The target is the AbiEi antitoxin C-terminal domain-containing protein from Tersicoccus.

Target sequence: MTTVPLLRPGRPFRAEELTIMTRDGVLRRVIQDVYTAIGMPETIALRALALDALLDPVHRRRALVCRATAAWLHLGGAPPPVLDLLVDARRRAKGAAAGLRVHETVCTGIEAAVIAGVLTTTLPQTALDLAQHGGAEDLPVLEATVRAMTAGDRDRLREALAAMPRRPGRCVAVGRLRELLC

Starting minibinder: MSEEEEEEIEEEEEKLKELESHRLAYEAIRKAAKNQGLEGNKRINKLLKRMMRYTKEELAEIAKRRAKR

Co-folded model of the target and the binder:
Amino acid sequence: MTTVPLLRPGRPFRAEELTIMTRDGVLRRVIQDVYTAIGMPETIALRALALDALLDPVHRRRALVCRATAAWLHLGGAPPPVLDLLVDARRRAKGAAAGLRVHETVCTGIEAAVIAGVLTTTLPQTALDLAQHGGAEDLPVLEATVRAMTAGDRDRLREALAAMPRRPGRCVAVGRLRELLC
Amino acid sequence: MSEEEEEEIEEEEEKLKELESHRLAYEAIRKAAKNQGLEGNKRINKLLKRMMRYTKEELAEIAKRRAKR
């Protein structure tokens, strides 16, 4: 498996040393306390491996990266301050870590993909989740997510939206997505 | 193979992946420092030497554990 140049607080460097190296212009922060070398291109693989470094073994194998975190994984840009993970309510993972936000649901029918070993929602599923569950602060991320979709992605999103059960979130999702999908 | 031995091997594999990531970071940091005129920066050079020492020590420790198995 290919790896990338990543550094986290611990050995051989403490957090303040990584901060100093970033200030000196030889490192940059990728997300949370994960750093890379300043000249390293930010690819989807780099972002996935940074997330992999932040996830404990239980979440790494069972949880799906979702919502704003999945949008960042797919698109890049400003990293989210908290990692959003989707877990199957029937297979609850024990042990919470700081910087994680765990959403429990029945995961039947959730469209997912694997990127560099990280489980994540697809772009259409990410947009649906943001439209249904996001706050006003997530609307710019939702717009960016929809703009990044292919025509096929948009067709899948329309199908998923039409198939949504009649629940409180459906009307919100339709309202948010109607103009974006034109 | 015991469950305890399997956990030890998995921990070693994760450490080796981390050390390879550190090796790549070492080269990239050296390159970035050169490109920015920081080749003589004592702080950066000291930190780079510490990266190499840590890597050598961790690889030696892994080799010891493997020899005992």
């Amino acid at each position: 498996m290919t790896t990338v140049p990543l550094l986290r607080p611990g050995r051989p460097f403490r957090a303040e040393e990584l901060t100093i190296m970033t200030r000196d212009g030889v490192l940059r922060r990728v997300i949370q306390d994960v750093y890379t070398a300043i000249g390293m291109p930010e690819t989807i693989a780099l972002r996935a491996l940074a997330l992999d470094a932040l996830l404990d073994p239980v979440h790494r194998r069972r949880a799906l990266v979702c919502r704003a975190t999945a949008a960042w994984l797919h698109l890049g840009g400003a990293p989210p301050p908290v990692l959003d993970l989707l877990v199957d309510a029937r297979r609850r993972a024990k042990g919470a870590a700081a910087g994680l936000r765990v959403h429990e649901t029945v995961c039947t029918g959730i469209e997912a993909a694997v990127i560099a070993g990280v489980l994540t929602t697809t772009l259409p599923q990410t947009a649906l989740d943001l439209a249904q569950h996001g706050g006003a602060e997530d609307l710019p991320v939702l717009e960016a997510t929809v703009r990044a979709m292919t025509a096929g992605d948009r067709d899948r999103l329309r199908e998923a939206l039409a198939a949504m059960p009649r629940r409180p979130g459906r009307c919100v999702a339709v309202g948010r997505l109607r103009e974006l999908l034109c | 193979m015991s469950e305890e031995e399997e956990e030890e091997i998995e921990e070693e594999e994760e450490k080796l992946k981390e050390l390879e990531s550190h090796r790549l970071a070492y080269e990239a940091i050296r390159k970035a420092a050169k490109n920015q005129g920081l080749e003589g920066n004592k702080r950066i050079n000291k930190l780079l030497k510490r990266m190499m020492r840590y890597t050598k020590e961790e690889l030696a420790e892994i080799a010891k554990r493997r020899a005992k198995r």

All structures and effects on binding described here are computed estimates, and none has been tested by experiment.

Problem: How should the I29L candidate rank against the starting design, the current lead, in predicted binding?

Solution: Below it. Ile29, in the binder's first helix, packs against target Met21, Val26 and Leu27, and leucine reaches the same residues. Elsewhere, binder Gln36 loses its hydrogen bond to the backbone of target Gly25. Isoleucine's shape may suit this hydrophobic patch better, though the contacts leave the cause unclear.

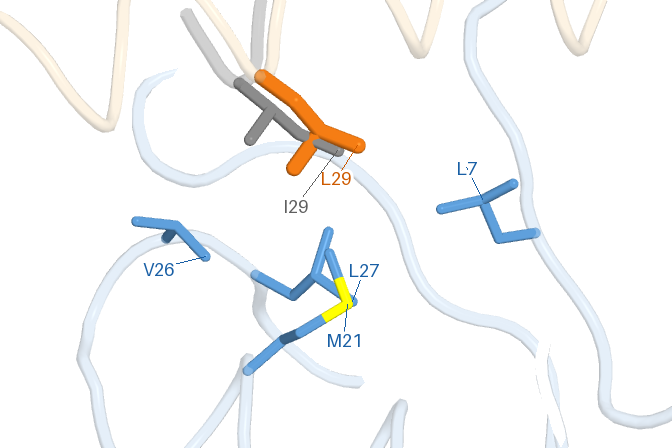
I29L, with the old side chain in gray, the new one in orange, and target residues including Met21, Val26 and Leu27 in blue. These views use one predicted model apiece and draw its polar contacts as dashes; the description keeps to bonds found in a majority of the models.

Problem: What happens to predicted affinity when A32V is introduced?

Solution: It holds about steady. Alanine at this first-helix position rests on target Val26, while valine rests on target Ile38. Trading one small hydrophobic contact for another seems to make little difference, and the lead stays.

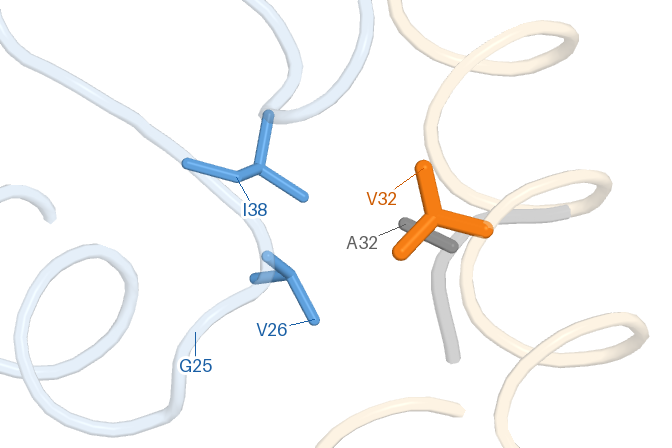
A32V beside target Gly25, Val26 and Ile38.

Problem: Is complex formation predicted to be favored or disfavored by R50L?

Solution: Disfavored. Arg50, in the binder's second helix, forms a salt bridge with target Glu17, hydrogen-bonds to the backbone of Pro12 and leans on Phe13. Leucine packs against Pro12 and Phe13 but can make neither polar interaction, which probably explains the drop.

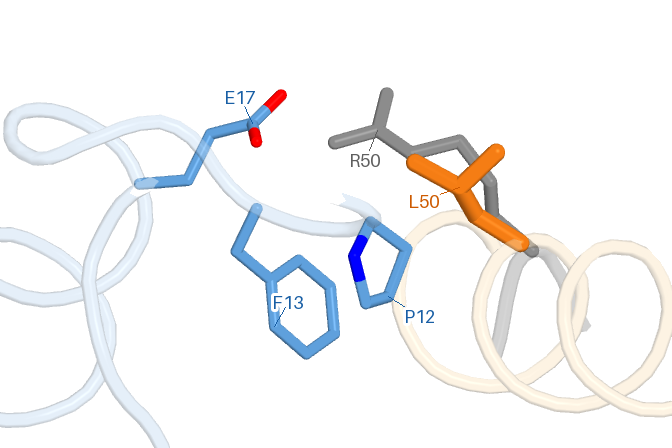
R50L with target Pro12, Phe13 and Glu17.

Problem: Suppose someone swaps in S21D. Is that an upgrade for modeled binding?

Solution: No, a downgrade. Ser21, in the first helix, hydrogen-bonds to the target backbone at Val4 and Leu6. Aspartate gives up those bonds and simply lies against target Thr3. Serine's small hydroxyl can both donate and accept, so it likely fits this stretch of backbone better than a bulkier, charged carboxylate.

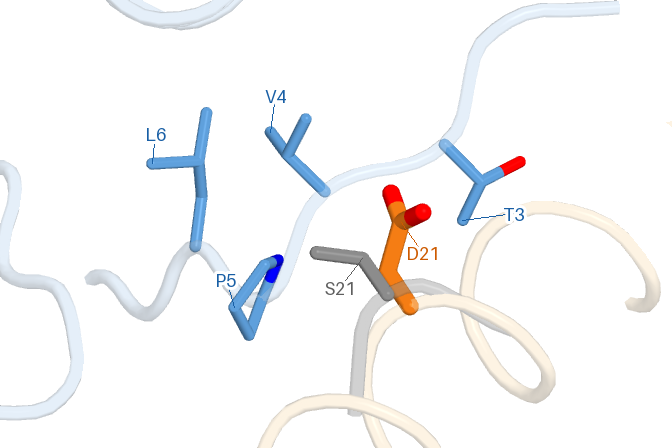
S21D alongside target Thr3, Val4, Pro5 and Leu6.

Problem: Does L24F tend to improve or spoil predicted binding?

Solution: It tends to spoil it. Binder Leu24, a turn along from Ser21, nestles against target Thr3, Val4 and Pro5. Phenylalanine lets go of Val4, and binder Gln36 loses its backbone hydrogen bond. A flat, rigid ring apparently follows this loop less well than leucine does.

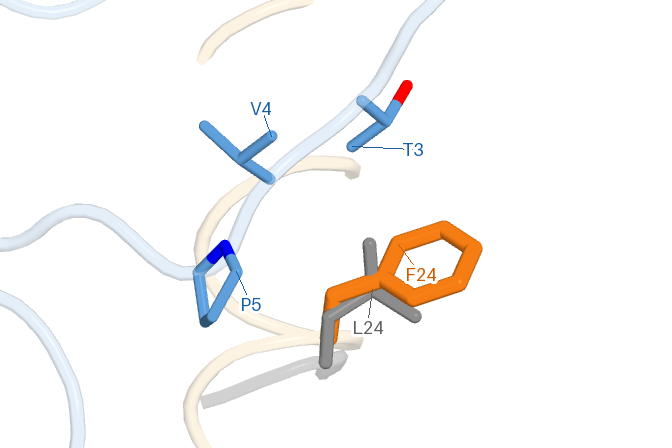
L24F against target Thr3, Val4 and Pro5.

Problem: Does A60P strengthen the binder's modeled hold on the target?

Solution: No, the hold is predicted to weaken. Neither alanine nor proline makes lasting contact with the target here, and a few contacts even appear elsewhere. Position 60 lies in the second helix, however, and proline lacks the backbone NH that a helix relies on, so the cost may be to the binder's own fold.

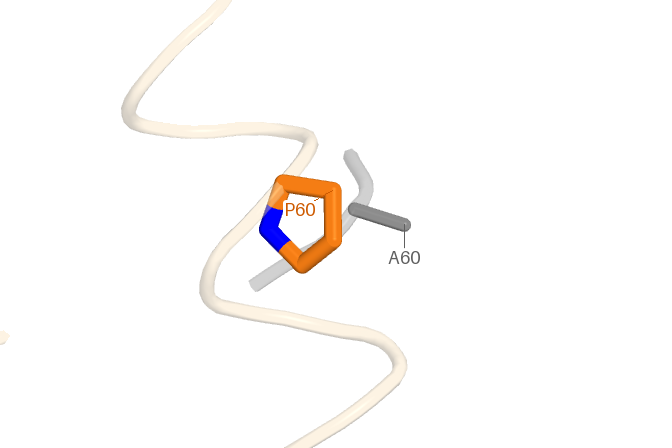
A60P, with no target residue near enough to be drawn.

Problem: Where should A33R rank against the current lead in predicted binding?

Solution: Level with it. Ala33, in the first helix, only grazes target Val26, and arginine finds no steady partner. Binder Lys17 loses its salt bridge to target Asp52 without evident cost. The added charge seems to have nothing to pair with, and the change is not kept.

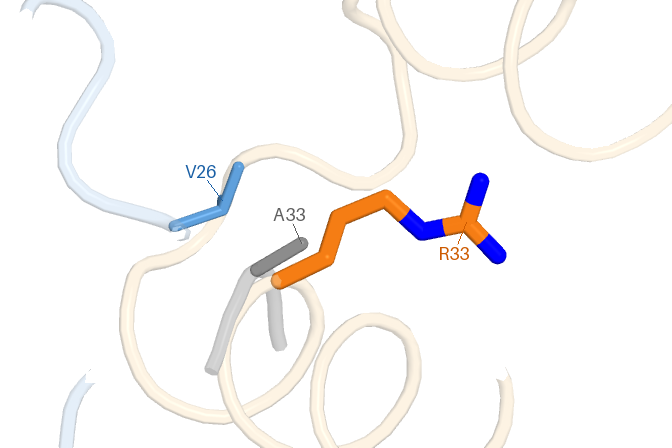
A33R near target Val26.

Problem: How does computed affinity respond to E58Q?

Solution: It hardly moves. Glu58, in the second helix, only brushes target Arg11, and glutamine has no settled contact. Opposite charges can look like a useful pair, but neutralizing this one suggests it contributes little. The lead is unchanged.

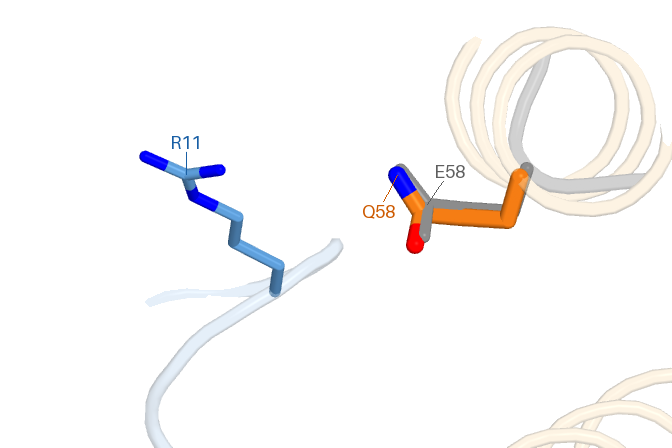
E58Q near target Arg11.

Problem: Is the modeled complex favored or disfavored by L38M?

Solution: Neither. Leu38 sits in the loop between the binder's helices, at the fringe of target Asp24 and Val26. Methionine just skims Asp24. Either hydrophobic side chain appears adequate in such a peripheral spot, so leucine stays.

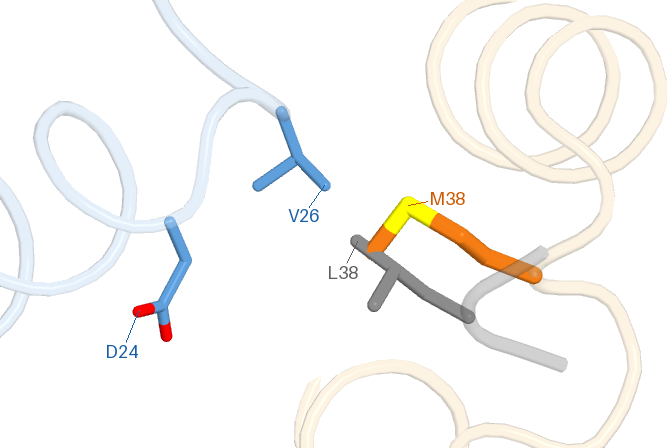
L38M beside target Asp24 and Val26.

Problem: Would swapping in I44R be an upgrade for predicted binding?

Solution: No, a downgrade. Ile44, in the second helix, lightly touches target Asp24 and Val26. Arginine might be expected to pair with Asp24, yet it makes no stable contact at all. Losing even modest hydrophobic cover beside Val26 may be the cost.

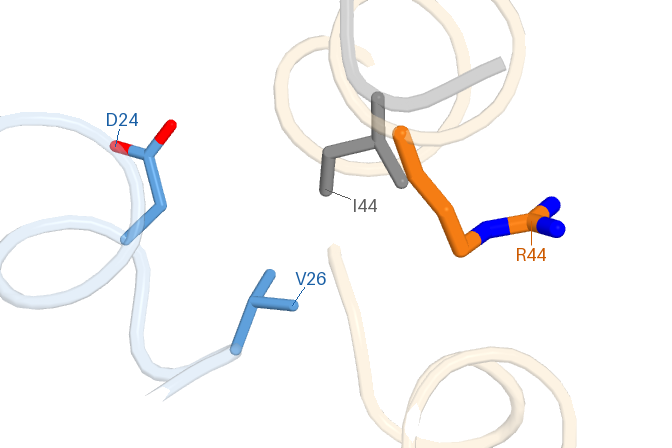
I44R with target Asp24 and Val26.

Problem: Is Y54A expected to improve or spoil binding?

Solution: It seems to do neither. Tyr54, in the second helix, lies against target Arg11 and Pro12, whereas alanine scarcely reaches Arg11. New packing elsewhere, including binder His22 on target Pro12, may compensate. The ring looks dispensable, but with nothing gained the lead keeps it.

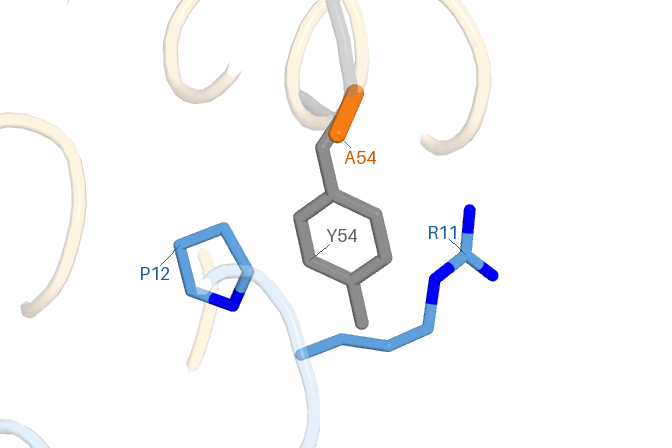
Y54A near target Arg11 and Pro12.

Problem: Does I29T tighten the binder's predicted grip?

Solution: No, modeled binding gets weaker. Of isoleucine's target partners, Met21, Val26 and Leu27, threonine retains only Val26. It branches like isoleucine but is smaller and polar. Together with the leucine result, this suggests the patch wants both isoleucine's hydrophobic bulk and its shape.

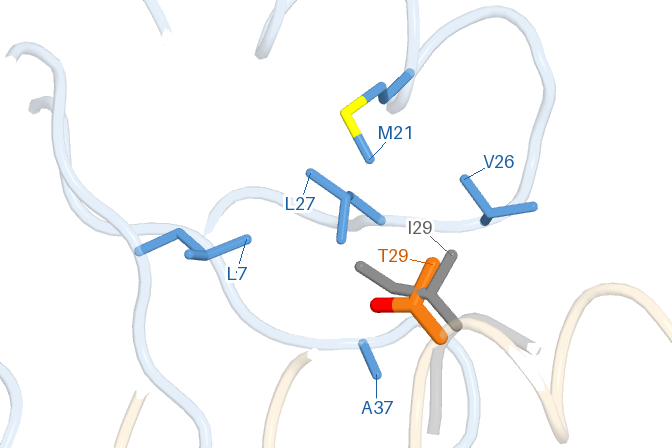
I29T among target residues including Met21, Val26 and Leu27.

Problem: How should I44W rank against the current lead in computed binding?

Solution: About level. Where isoleucine makes only light contact, tryptophan packs against target Met21, Asp24 and Val26 and hydrogen-bonds to Asp24. Meanwhile binder Arg43 leaves target Ile20, Arg50 leaves Phe13, and Gln36 loses its bond to Gly25. The gains and losses plausibly cancel, and the starting design remains the lead.

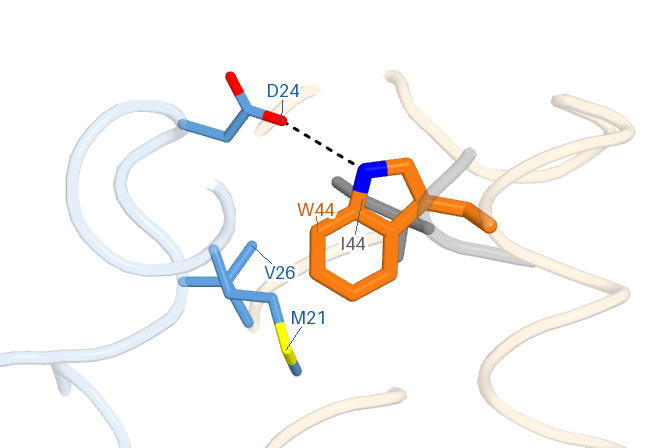
I44W against target Met21, Asp24 and Val26.

Problem: What happens to predicted affinity with M51L?

Solution: It rises. Met51, in the second helix, packs against target Phe13, and leucine covers both Phe13 and Pro12 with no contact lost elsewhere. Its compact, less flexible side chain probably sits more snugly against these rings. This candidate becomes the current lead.

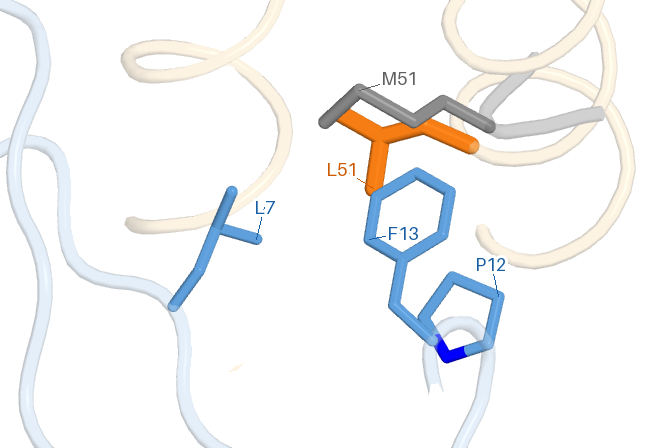
M51L with target Leu7, Pro12 and Phe13.

Problem: With Leu51 in place, is complex formation predicted to be favored or disfavored by L24F?

Solution: Strongly disfavored. Leucine touches target Thr3, Val4 and Pro5, but phenylalanine now keeps only Thr3. Binder Ile29 also slips off target Met21, and Gln36 loses its bond to Gly25. The ring may be pushing the first helix out of position. The lead retains Leu24.

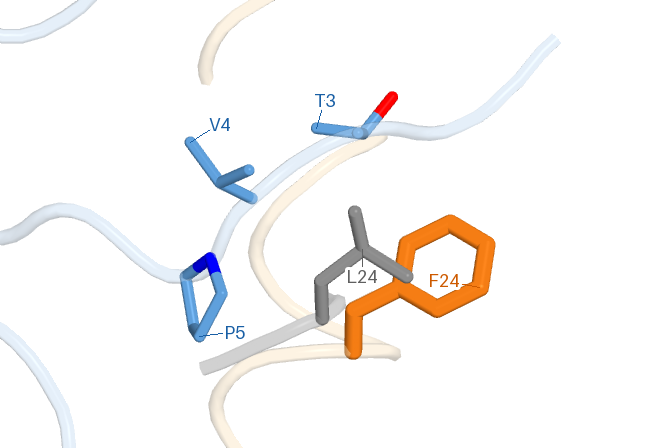
L24F beside target Thr3, Val4 and Pro5.

Problem: Suppose H22Q goes into the current lead. Is that an upgrade for modeled binding?

Solution: Yes, an upgrade. His22, in the first helix, packs against target Leu7. Glutamine preserves that contact and adds a hydrogen bond to the backbone of target Arg11. Its flexible amide likely reaches a partner that the histidine ring misses. The new lead carries M51L+H22Q.

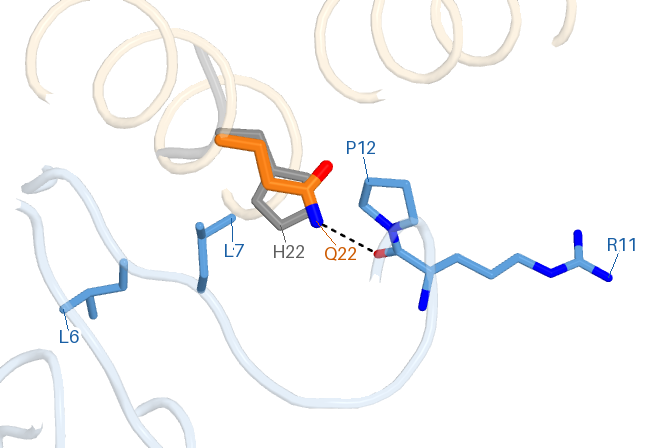
H22Q with target Leu6, Leu7, Arg11 and Pro12.

Problem: Does L47N tend to improve or spoil predicted binding?

Solution: It tends to improve it. Leu47, in the second helix, packs against target Phe13 and Met21, and asparagine keeps both contacts without adding a hydrogen bond to the target. Nearby, binder Ile44 now packs against target Asp24. The slightly smaller side chain may let the helix settle closer, but the contacts do not really explain the gain. The change is carried forward.

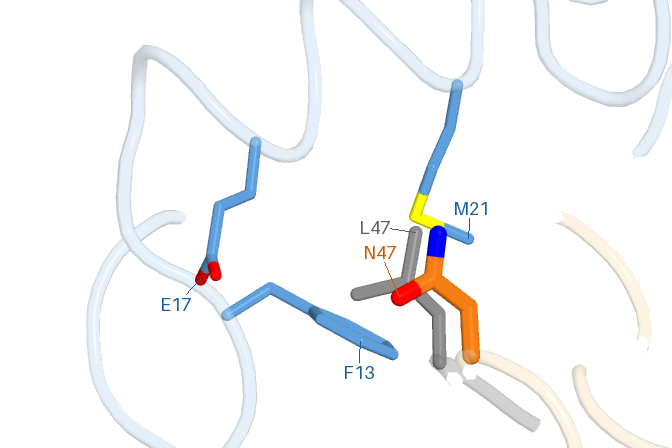
L47N with target Phe13, Glu17 and Met21.

The best design overall carries H22Q+L47N+M51L. It is predicted to bind far better than the starting design, and its interface is modeled with confidence.

Final sequence: MSEEEEEEIEEEEEKLKELESQRLAYEAIRKAAKNQGLEGNKRINKNLKRLMRYTKEELAEIAKRRAKR

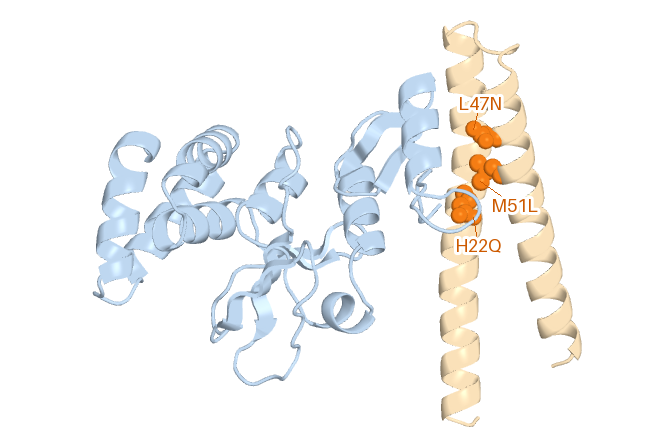
The final complex, with the target in pale blue, the binder in pale orange, and the side chains that differ from the start as orange spheres.

Along the binder's first helix, the predictions favor a close fit to the target's N-terminal loop. That means a small hydroxyl at position 21 for the backbone of Val4 and Leu6, an amide at 22 for the backbone of Arg11, and leucine at 24 against Thr3, Val4 and Pro5. Farther along, isoleucine at 29 suits the hydrophobic surface around target Val26 and Leu27.

On the second helix, they favor arginine at 50 to engage target Glu17 and the Pro12 backbone, leucine at 51 over Pro12 and Phe13, and asparagine at 47 against Phe13 and Met21. Position 44 accepts isoleucine or tryptophan beside target Val26. Binder Glu14, Lys17 and Arg43 form salt bridges with target Arg60, Asp52 and Asp24, respectively, though none of these positions is varied directly. Positions 32, 33, 38, 54 and 58 tolerate the changes tried.

The predictions argue against aspartate at 21, phenylalanine at 24, leucine or threonine at 29, arginine at 44, leucine at 50 and proline within the second helix. Overall, they favor modestly sized replacements that preserve existing contacts over added bulk or charge.